# Antibody contacts on a C-methyltransferase domain

A surface made mostly of loops poses a mixed chemical problem: a binder must replace the water around exposed backbone and polar side chains while fitting scattered nonpolar ones. Here that surface belongs to a C-methyltransferase domain-containing protein from a Pelagibacterales bacterium, and the binder is an antibody Fv. All structures and binding effects described here are computed, and none has been measured.

Target sequence: MESRNIKLTKNLQKKIYKVRENVRKNILKLKSKNSKVIGYGSPAKATTALNFFGISSEIECIVEDNKLKHGKFLPGMNIPIVSRSEIKPKPDYALVLAWNFFDEIKKNNIDLAQKFINIKDLES

Starting antibody: VH: EVQLVESGGGLVQPGGSLRLSCVASGFTFSKYVMNWVRQAPGKGLEWLSYIGRWLLITYYADSVKGRFTISRDNAKNSMYLQMNSLRAEDTAVYYCVRIDSVLVGGRLYKYMDSWGQGTLVTVSS VL: DIVMTQSPLSLPVTPGEPASISCRSSQSLLNGGFNYLDWYLQKPGQSPQLLIYLASYRFSGVPDRFSGSGSGTDFTLKISRVEAEDVGVYYCMQTLQLYTFGQGTRLEIK

Computed backbone of the complex, before any changes:
């Protein structure tokens, strides 16, 4: 007999899966247009998100403010963690993985990319 | 068919310089991260260098940092390794390596999928 | 600076017998529930080929006699029944931060 908590867990799992597929589909659209994409966010959150969404091959690097992380790579993805000063030429998109801070990140990095994408906007 | 063809190896004296080339065909070169890996005679594999796709960020093993420079020309489907201040321990076969991805269980995993035939560098006085 | 150490460096095996190769990392390769370690086989005269990824996942087309296990710093590749085509040099490789190969283990038929 399936408990109420098991049913709620299954419904949540379906929602999470749909979000994953939507984000993946939207990123692959950018790739099909030969768009140049970088990420912005903490390496730990970036690793988790890129693995979950299966989009690591579409992201050239992760921009991180913490100097202690520069010169390292996201585990198993060979995606370098870099300072914003290494971003030349300017990419088409910067994917912001920390959606709660999107406006602040965009404002403080206006020259980093042609456009900024909030990962939350790719969920639908 | 994916092909990677290295060239530029040869005999060089310690302290000398050599430039290796790798010409790629059968795939869209600019979409792939590229690496150099070497294998000294009778010894194991050693990863040497990484170069990004279009951003051209580079990284090096400590054993070659400051002496070797990786570069690429996407218009010519080519990657290069400039080797300076060569030492006897740099004697090896040098391989051009493409990194690709495989999708298993919804997870993209990256691996060394294509290797050239190698080019021999001998550093001897 | 992750150092990978394999043992043994040479492994003579009788066909049909099991084989076991050890790999030790100077740092934990465990991150986010995954162990970032691959196993490659370089057969004589050939380029290396992927056998096992993320410590325990068999790559497509690899026979089920090959299995990987371990976590953190200690890893093992096992071949349940060695066949003649298994001859070559086996490398572990960490993939947590770029790449570092172990020294290799030469498997030979005795």
């Amino acid at each position: 007999m399936e408990s109420r908590n098991i049913k709620l867990t299954k419904n949540l799992q379906k929602k999470i899966y749909k979000v994953r597929e939507n984000v993946r589909k939207n990123i692959l659209k950018l790739k099909s247009k030969n768009s140049k994409v970088i990420g912005y966010g903490s390496p730990a959150k970036a690793t988790t998100a890129l693995n979950f969404f299966g989009i690591s091959s579409e992201i050239e690097c992760i921009v991180e403010d913490n100097k202690l992380k520069h010169g390292k790579f996201l585990p198993g993805m060979n995606i370098p963690i870099v300072s914003r000063s290494e971003i030349k030429p300017k990419p088409d998109y910067a994917l912001v993985l920390a959606w709660n801070f999107f406006d602040e990140i965009k404002k403080n990095n206006i020259d980093l990319a042609q456009k900024f994408i909030n990962i939350k906007d790719l969920e639908s | 068919e994916v092909q990677l063809v290295e060239s530029g190896g040869g005999l060089v004296q310690p302290g000398g310089s050599l430039r290796l080339s790798c010409v790629a065909s059968g795939f869209t070169f600019s979409k792939y991260v590229m690496n150099w890996v070497r294998q000294a005679p009778g010894k194991g594999l050693e990863w040497l260098s990484y170069i990004g796709r279009w951003l051209l960020i580079t990284y090096y093993a400590d054993s070659v940092k400051g002496r070797f420079t990786i570069s690429r020309d996407n218009a010519k489907n080519s990657m290069y390794l400039q080797m300076n201040s060569l030492r006897a321990e740099d004697t090896a076969v040098y391989y051009c390596v493409r990194i690709d991805s495989v999708l298993v269980g919804g997870r993209l995993y990256k691996y060394m999928d294509s290797w050239g035939q190698g080019t021999l560098v001998t550093v001897s006085s | 600076d992750i150092v990978m150490t394999q043992s043994p460096l040479s492994l003579p095996v009788t066909p049909g017998e099991p084989a076991s190769i050890s790999c030790r990392s100077s740092q934990s390769l465990l991150n986010g529930g995954f162990n970032y370690l691959d196993w490659y086989l370089q057969k004589p005269g050939q380029s290396p080929q992927l056998l096992i990824y993320l410590a325990s996942y068999r790559f497509s087309g690899v026979p089920d006699r090959f299995s990987g296990s371990g976590s953190g710093t200690d890893f093992t590749l096992k071949i349940s029944r060695v066949e003649a085509e298994d001859v070559g040099v086996y490398y572990c490789m960490q993939t947590l931060q770029l790449y570092t190969f172990g020294q290799g283990t030469r498997l030979e038929i005795k």

Residues are numbered sequentially along each chain, without an antibody numbering scheme. Each trial modifies the incumbent, the best design so far, and is compared with it.

## CDR-H2 and the target's E60 region

Trial 1 makes heavy-chain I57V, shortening an isoleucine that rests against target V82. Predicted affinity decreases sharply. The model no longer places the antibody reliably, so there are no new contacts to inspect. Valine may lack the reach needed here, though that is a large effect for one carbon.

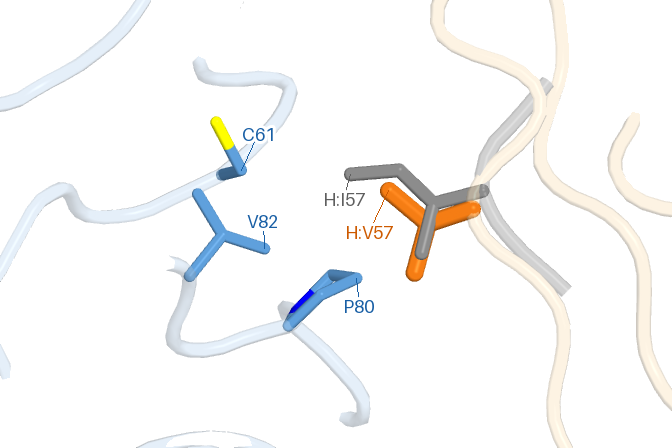
Heavy-chain I57V near target C61, P80 and V82, with the old side chain gray, the new one orange and target residues blue. These views use one predicted model apiece and draw its polar contacts as dashes; some don't hold up in repeat predictions, and the text doesn't count them.

In trial 2, heavy-chain W54D replaces a tryptophan that lies against target K36, I38, E60 and P91 and hydrogen-bonds to E60. The replacement is predicted to be very harmful, and no dependable complex emerges. Aspartate gives up a broad ring and would bring negative charge close to the target's glutamate; both probably cost binding.

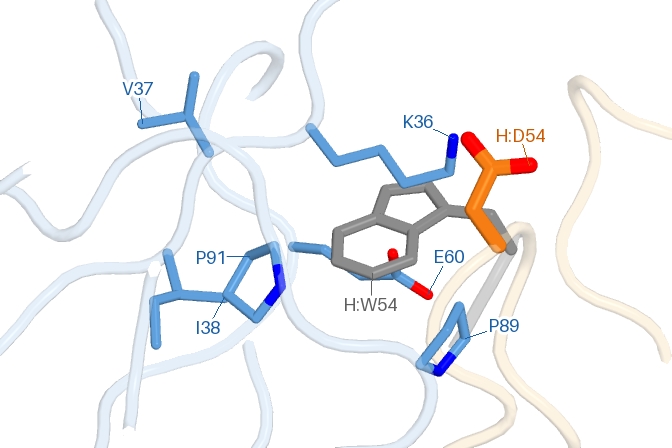
Heavy-chain W54D with target K36, I38, E60 and P91.

Trial 3 pairs heavy-chain L55Y + light-chain L96G. The first leucine contacts target E60, C61 and I87, and the second meets target P75. Predicted affinity decreases greatly, leaving the binding geometry uncertain. Tyrosine may crowd its site, while glycine removes packing surface, but the two effects cannot be separated.

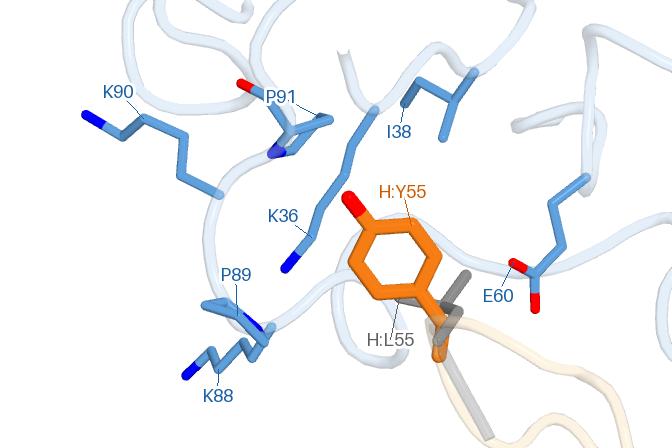
Heavy-chain L55Y with target K36, I38, E60, K88 and P91.

## CDR-L1, CDR-H3 and the adjoining target loops

Trial 4 introduces light-chain N31H, where the asparagine only grazes target P75. Predicted affinity increases, and this design becomes the incumbent. The histidine settles against P75, plausibly because a flat ring covers proline better than a small amide does.

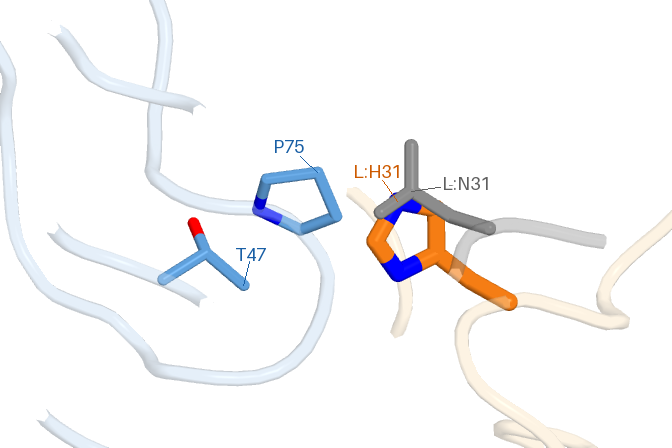
Light-chain N31H with target T47 and P75.

Heavy-chain K110Q, in trial 5, replaces a lysine that leans on target S57 and hydrogen-bonds to the backbone of target M77. This is predicted to be strongly harmful. No trustworthy pose results. In this design, a shorter, neutral side chain may be unable to secure the contact that lysine makes.

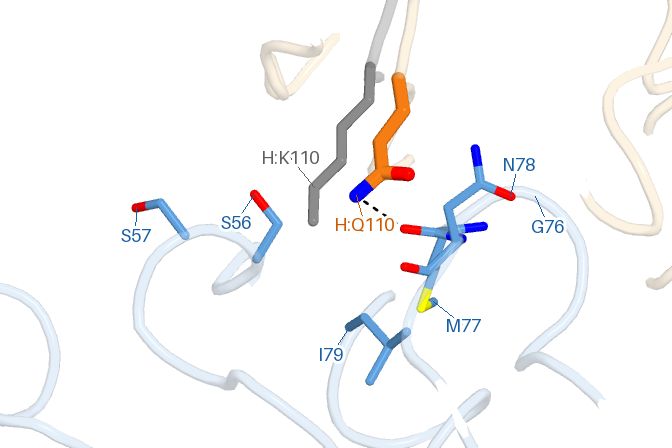
Heavy-chain K110Q with target S57, M77 and N78.

Trial 6 makes heavy-chain G105V at a position with no consistent target contact. Predicted affinity is essentially unchanged, and the incumbent stays. Valine finds no regular partner either, which probably explains the tolerance.

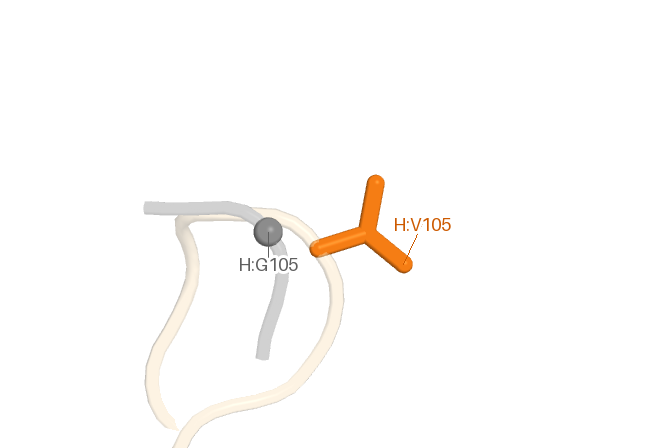
Heavy-chain G105V, with no target residue close enough to draw.

Trial 7 combines heavy-chain L108Q + K110Q. The leucine only skims target G54, S56 and S57, while the lysine holds target S57 and M77 as before. The pair is predicted to be helpful and is carried forward. Heavy-chain Q108 fits against target G54, I55 and S57 and hydrogen-bonds to the S56 and S57 backbone and to the S57 and E58 side chains. Heavy-chain Q110 makes only faint contact. Nearby, heavy-chain S101 and G106 gain hydrogen bonds, while heavy-chain R107 and light-chain Q97 each lose one.

Since this design differs from trial 5 only by L108Q, that replacement accounts for the recovery. An amide can both donate and accept hydrogen bonds, which likely suits this polar stretch better than leucine. Whether K110Q adds anything is unknown.

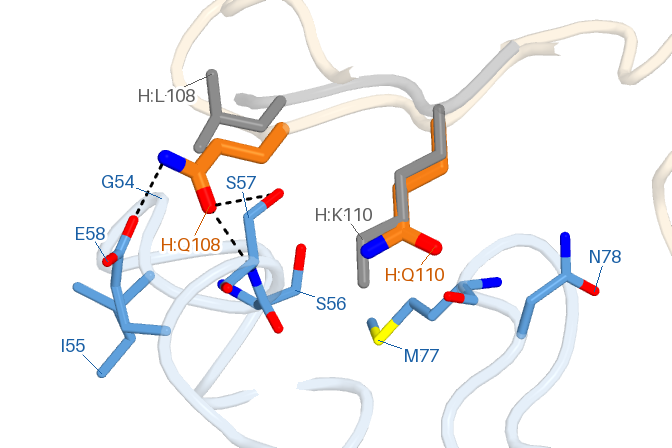
Heavy-chain L108Q + K110Q with target G54 through E58, M77 and N78.

## The target's F73, P80 and N51 surfaces

Trial 8 makes heavy-chain Y59N + R107L. The tyrosine covers target G71, F73 and P80, and the arginine lies against target N51. A large decrease in predicted affinity follows. The new asparagine keeps contact with F73 and hydrogen-bonds to the G71 backbone but loses P80, and the leucine hardly reaches N51. The new bond apparently cannot make up for the lost packing, though either replacement could dominate.

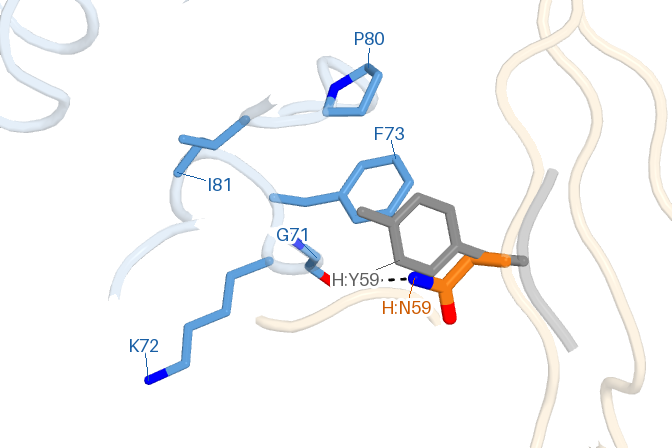
Heavy-chain Y59N with target G71, F73 and P80.

Trial 9 joins heavy-chain I57L + light-chain G32M. The isoleucine now touches target P80, V82 and E86, whereas the glycine has no stable partner. Predicted affinity increases, so both enter the incumbent. Leucine keeps P80 and V82 and exchanges E86 for target C61, and methionine reaches target T48 and N51. Light-chain Q97 also regains its bond to the target F73 backbone. Added surface from the methionine is an appealing explanation, but the leucine may contribute too.

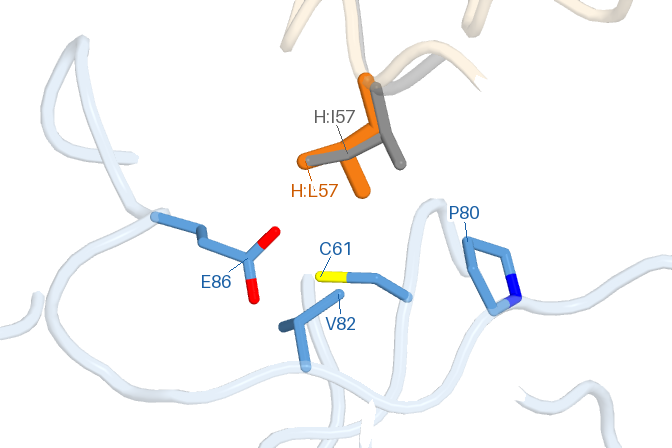
Heavy-chain I57L with target C61, P80, V82 and E86.

## The heavy-chain rim

Trial 10 makes heavy-chain V33I + L56K + T58A + S101V. The valine and threonine have no lasting target contact, the leucine brushes target E60, and the serine hydrogen-bonds to target S57. Together they are predicted to be helpful, and all are kept. The new residues do little directly: isoleucine grazes target N78, lysine forms no salt bridge with E60, alanine stays out of contact, and valine loses the serine's bond. Elsewhere, heavy-chain R107 and Q108 gain hydrogen bonds to target N51 and S56, respectively, while heavy-chain L57 leaves target P80 and V82. The contacts do not clearly explain the gain.

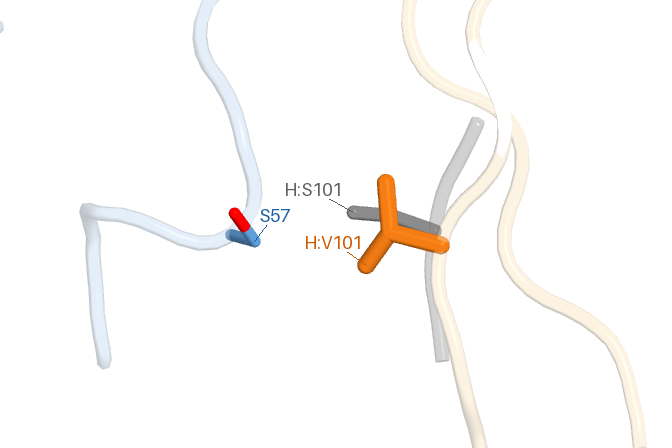
Heavy-chain S101V with target S57.

In trial 11, heavy-chain V102T alters a residue that does not consistently meet the target. It is predicted to be harmless but is not adopted. Threonine is similar in shape and likewise stays clear, so its hydroxyl seems to have nothing to offer.

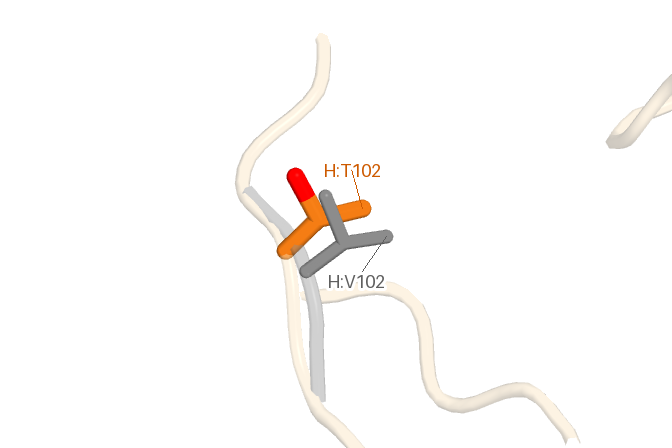
Heavy-chain V102T, with no target residue within drawing range.

## Contacts around target N78, E60 and S57

Trial 12 combines heavy-chain I33K + L55G + Q110L + light-chain Y99S. The isoleucine is barely in contact with target N78. The leucine sits against target E60, I87 and K88, with a backbone hydrogen bond to E60. The glutamine now bonds to N78 and the target M77 backbone, and the tyrosine also bonds to N78. Predicted affinity decreases steeply. Glycine and serine lose contact, the new leucine touches M77 and N78 without hydrogen-bonding, and lysine makes only glancing contacts. Weakening two regions at once is the likely cause, with no single replacement identifiable.

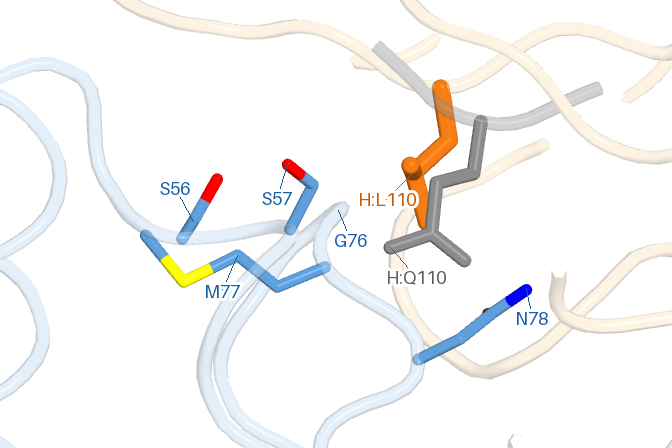
Heavy-chain Q110L with target S57, M77 and N78.

Trial 13 makes heavy-chain L55E + light-chain H31N, replacing the leucine on target E60, I87 and K88 and the histidine on target P75. The combination is predicted to be severely harmful. The pose shifts, neither new residue holds a contact, and heavy-chain R53 and W54 lose their backbone bonds to E60. Repulsion between the new glutamate and E60 is plausible, although undoing the replacement from trial 4 probably costs something too.

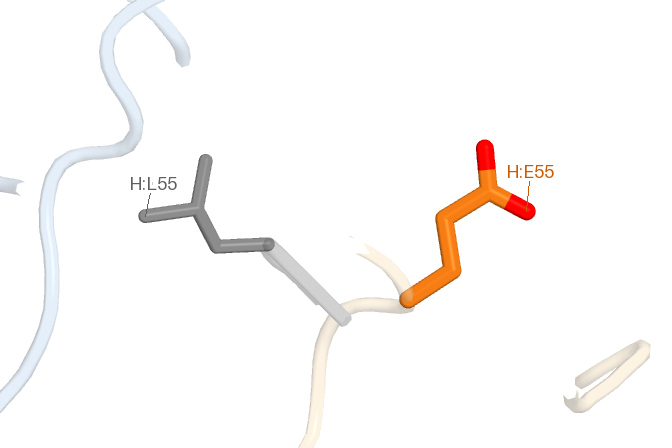
Heavy-chain L55E, with the old binder laid onto the new pose and no target residue near enough to draw.

Trial 14, heavy-chain G105L, returns to a glycine that still has no steady partner. Predicted affinity barely moves, and glycine is retained. Leucine, like valine earlier, fails to engage the target, suggesting that extra bulk here goes unused.

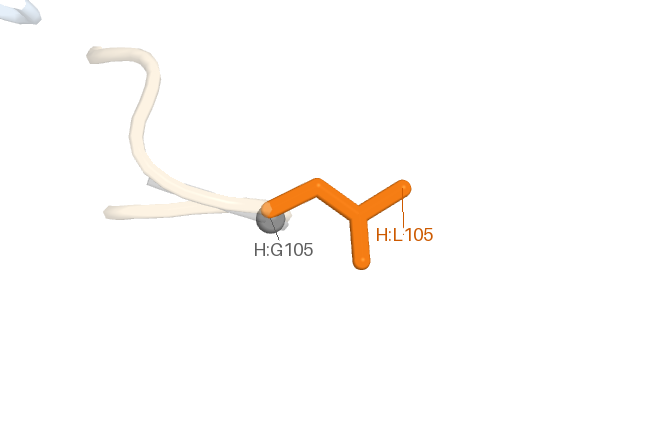
Heavy-chain G105L, with no target residue close enough to show.

Trial 15 makes heavy-chain Q108A + light-chain M32N + Q97D + Y99F. The heavy-chain glutamine bonds along target G54 to E58, and the methionine covers target T48 and N51. The light-chain glutamine bonds to the target F73 backbone, and the tyrosine to target N78. There is a large decrease in predicted affinity. Alanine, asparagine and aspartate retain only marginal contacts, and phenylalanine touches N78 without a hydroxyl to bond with. The loss of so many hydrogen bonds probably matters, but individual costs are unresolved.

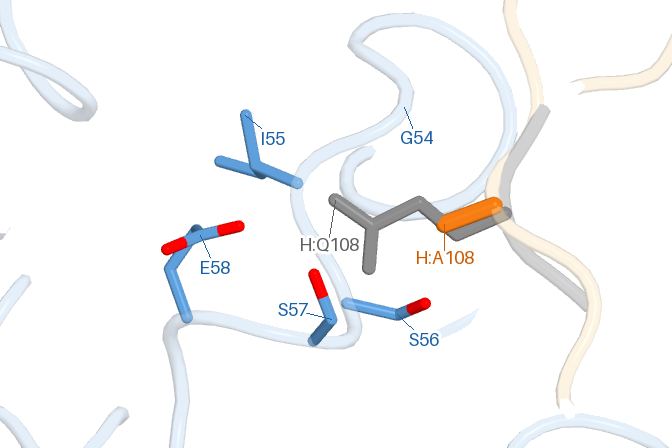
Heavy-chain Q108A with target G54, I55, S56, S57 and E58.

## CDR-H3 near target R24 and M77

Trial 16 places heavy-chain L103E where leucine makes no regular target contact. Predicted affinity stays about level, so the incumbent remains. Glutamate forms a salt bridge with target R24, and the heavy-chain G106 backbone gains a bond to target R20. At an exposed edge, such pairing may only repay the cost of displacing water.

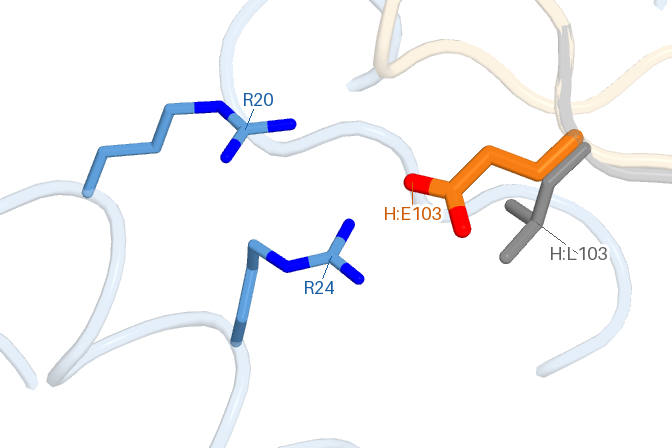
Heavy-chain L103E with target R20 and R24.

Trial 17 pairs heavy-chain Q110R + light-chain H31F. The glutamine bonds to target N78 and the M77 backbone, and the histidine rests on target P75. The pair is predicted to be harmless, without enough benefit to be kept. Arginine bonds to the backbone of target S57, M77 and N78, and phenylalanine covers target T47 as well as P75. Meanwhile, heavy-chain R107 and Q108 lose bonds to target N51 and S56, so gains and losses may cancel.

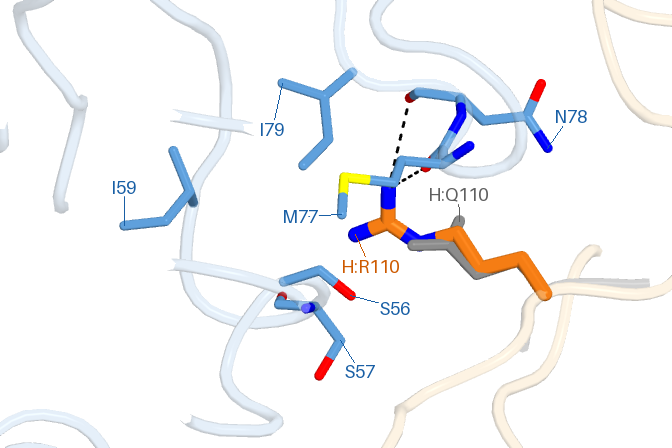
Heavy-chain Q110R with target S57, M77 and N78.

## The resulting interface

The best design overall comes from trial 10. It carries heavy-chain V33I + L56K + I57L + T58A + S101V + L108Q + K110Q and light-chain N31H + G32M. Its modelled interface is confident, and its predicted affinity is far above that of the starting antibody.

Final antibody: VH: EVQLVESGGGLVQPGGSLRLSCVASGFTFSKYIMNWVRQAPGKGLEWLSYIGRWLKLAYYADSVKGRFTISRDNAKNSMYLQMNSLRAEDTAVYYCVRIDVVLVGGRQYQYMDSWGQGTLVTVSS VL: DIVMTQSPLSLPVTPGEPASISCRSSQSLLHMGFNYLDWYLQKPGQSPQLLIYLASYRFSGVPDRFSGSGSGTDFTLKISRVEAEDVGVYYCMQTLQLYTFGQGTRLEIK

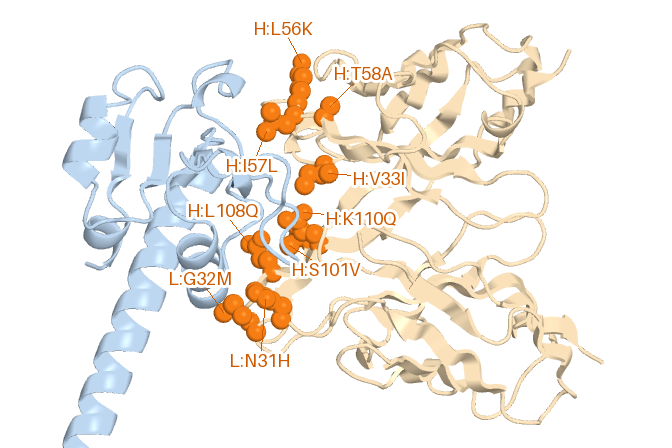
The whole final complex, with the target pale blue, the binder pale orange and side chains that differ from the start as orange spheres.

Around target E60, the predictions favor keeping the heavy-chain R53 salt bridge, the broad ring of heavy-chain W54 and leucine at heavy-chain 55. Heavy-chain 57 suits isoleucine or leucine, and designs with tyrosine at heavy-chain 59 cover target F73 and P80. Target P75 favors a ring at light-chain 31, with light-chain L96 alongside and M32 extending to target T48 and N51.

The polar loops favor side chains that can hydrogen-bond, above all heavy-chain Q108 along target G54 to E58. Heavy-chain R107 and light-chain Q97 and Y99 supply further bonds, though their individual worth is untested. Heavy-chain 110 suits a long hydrogen-bond donor, with glutamine tolerated only alongside Q108.

The predictions argue against acidic residues at heavy-chain 54 or 55, valine at heavy-chain 57, and stripping away established packing or hydrogen bonds. They show little to gain from the replacements tried at heavy-chain 102, 103 and 105, even when a new salt bridge appears.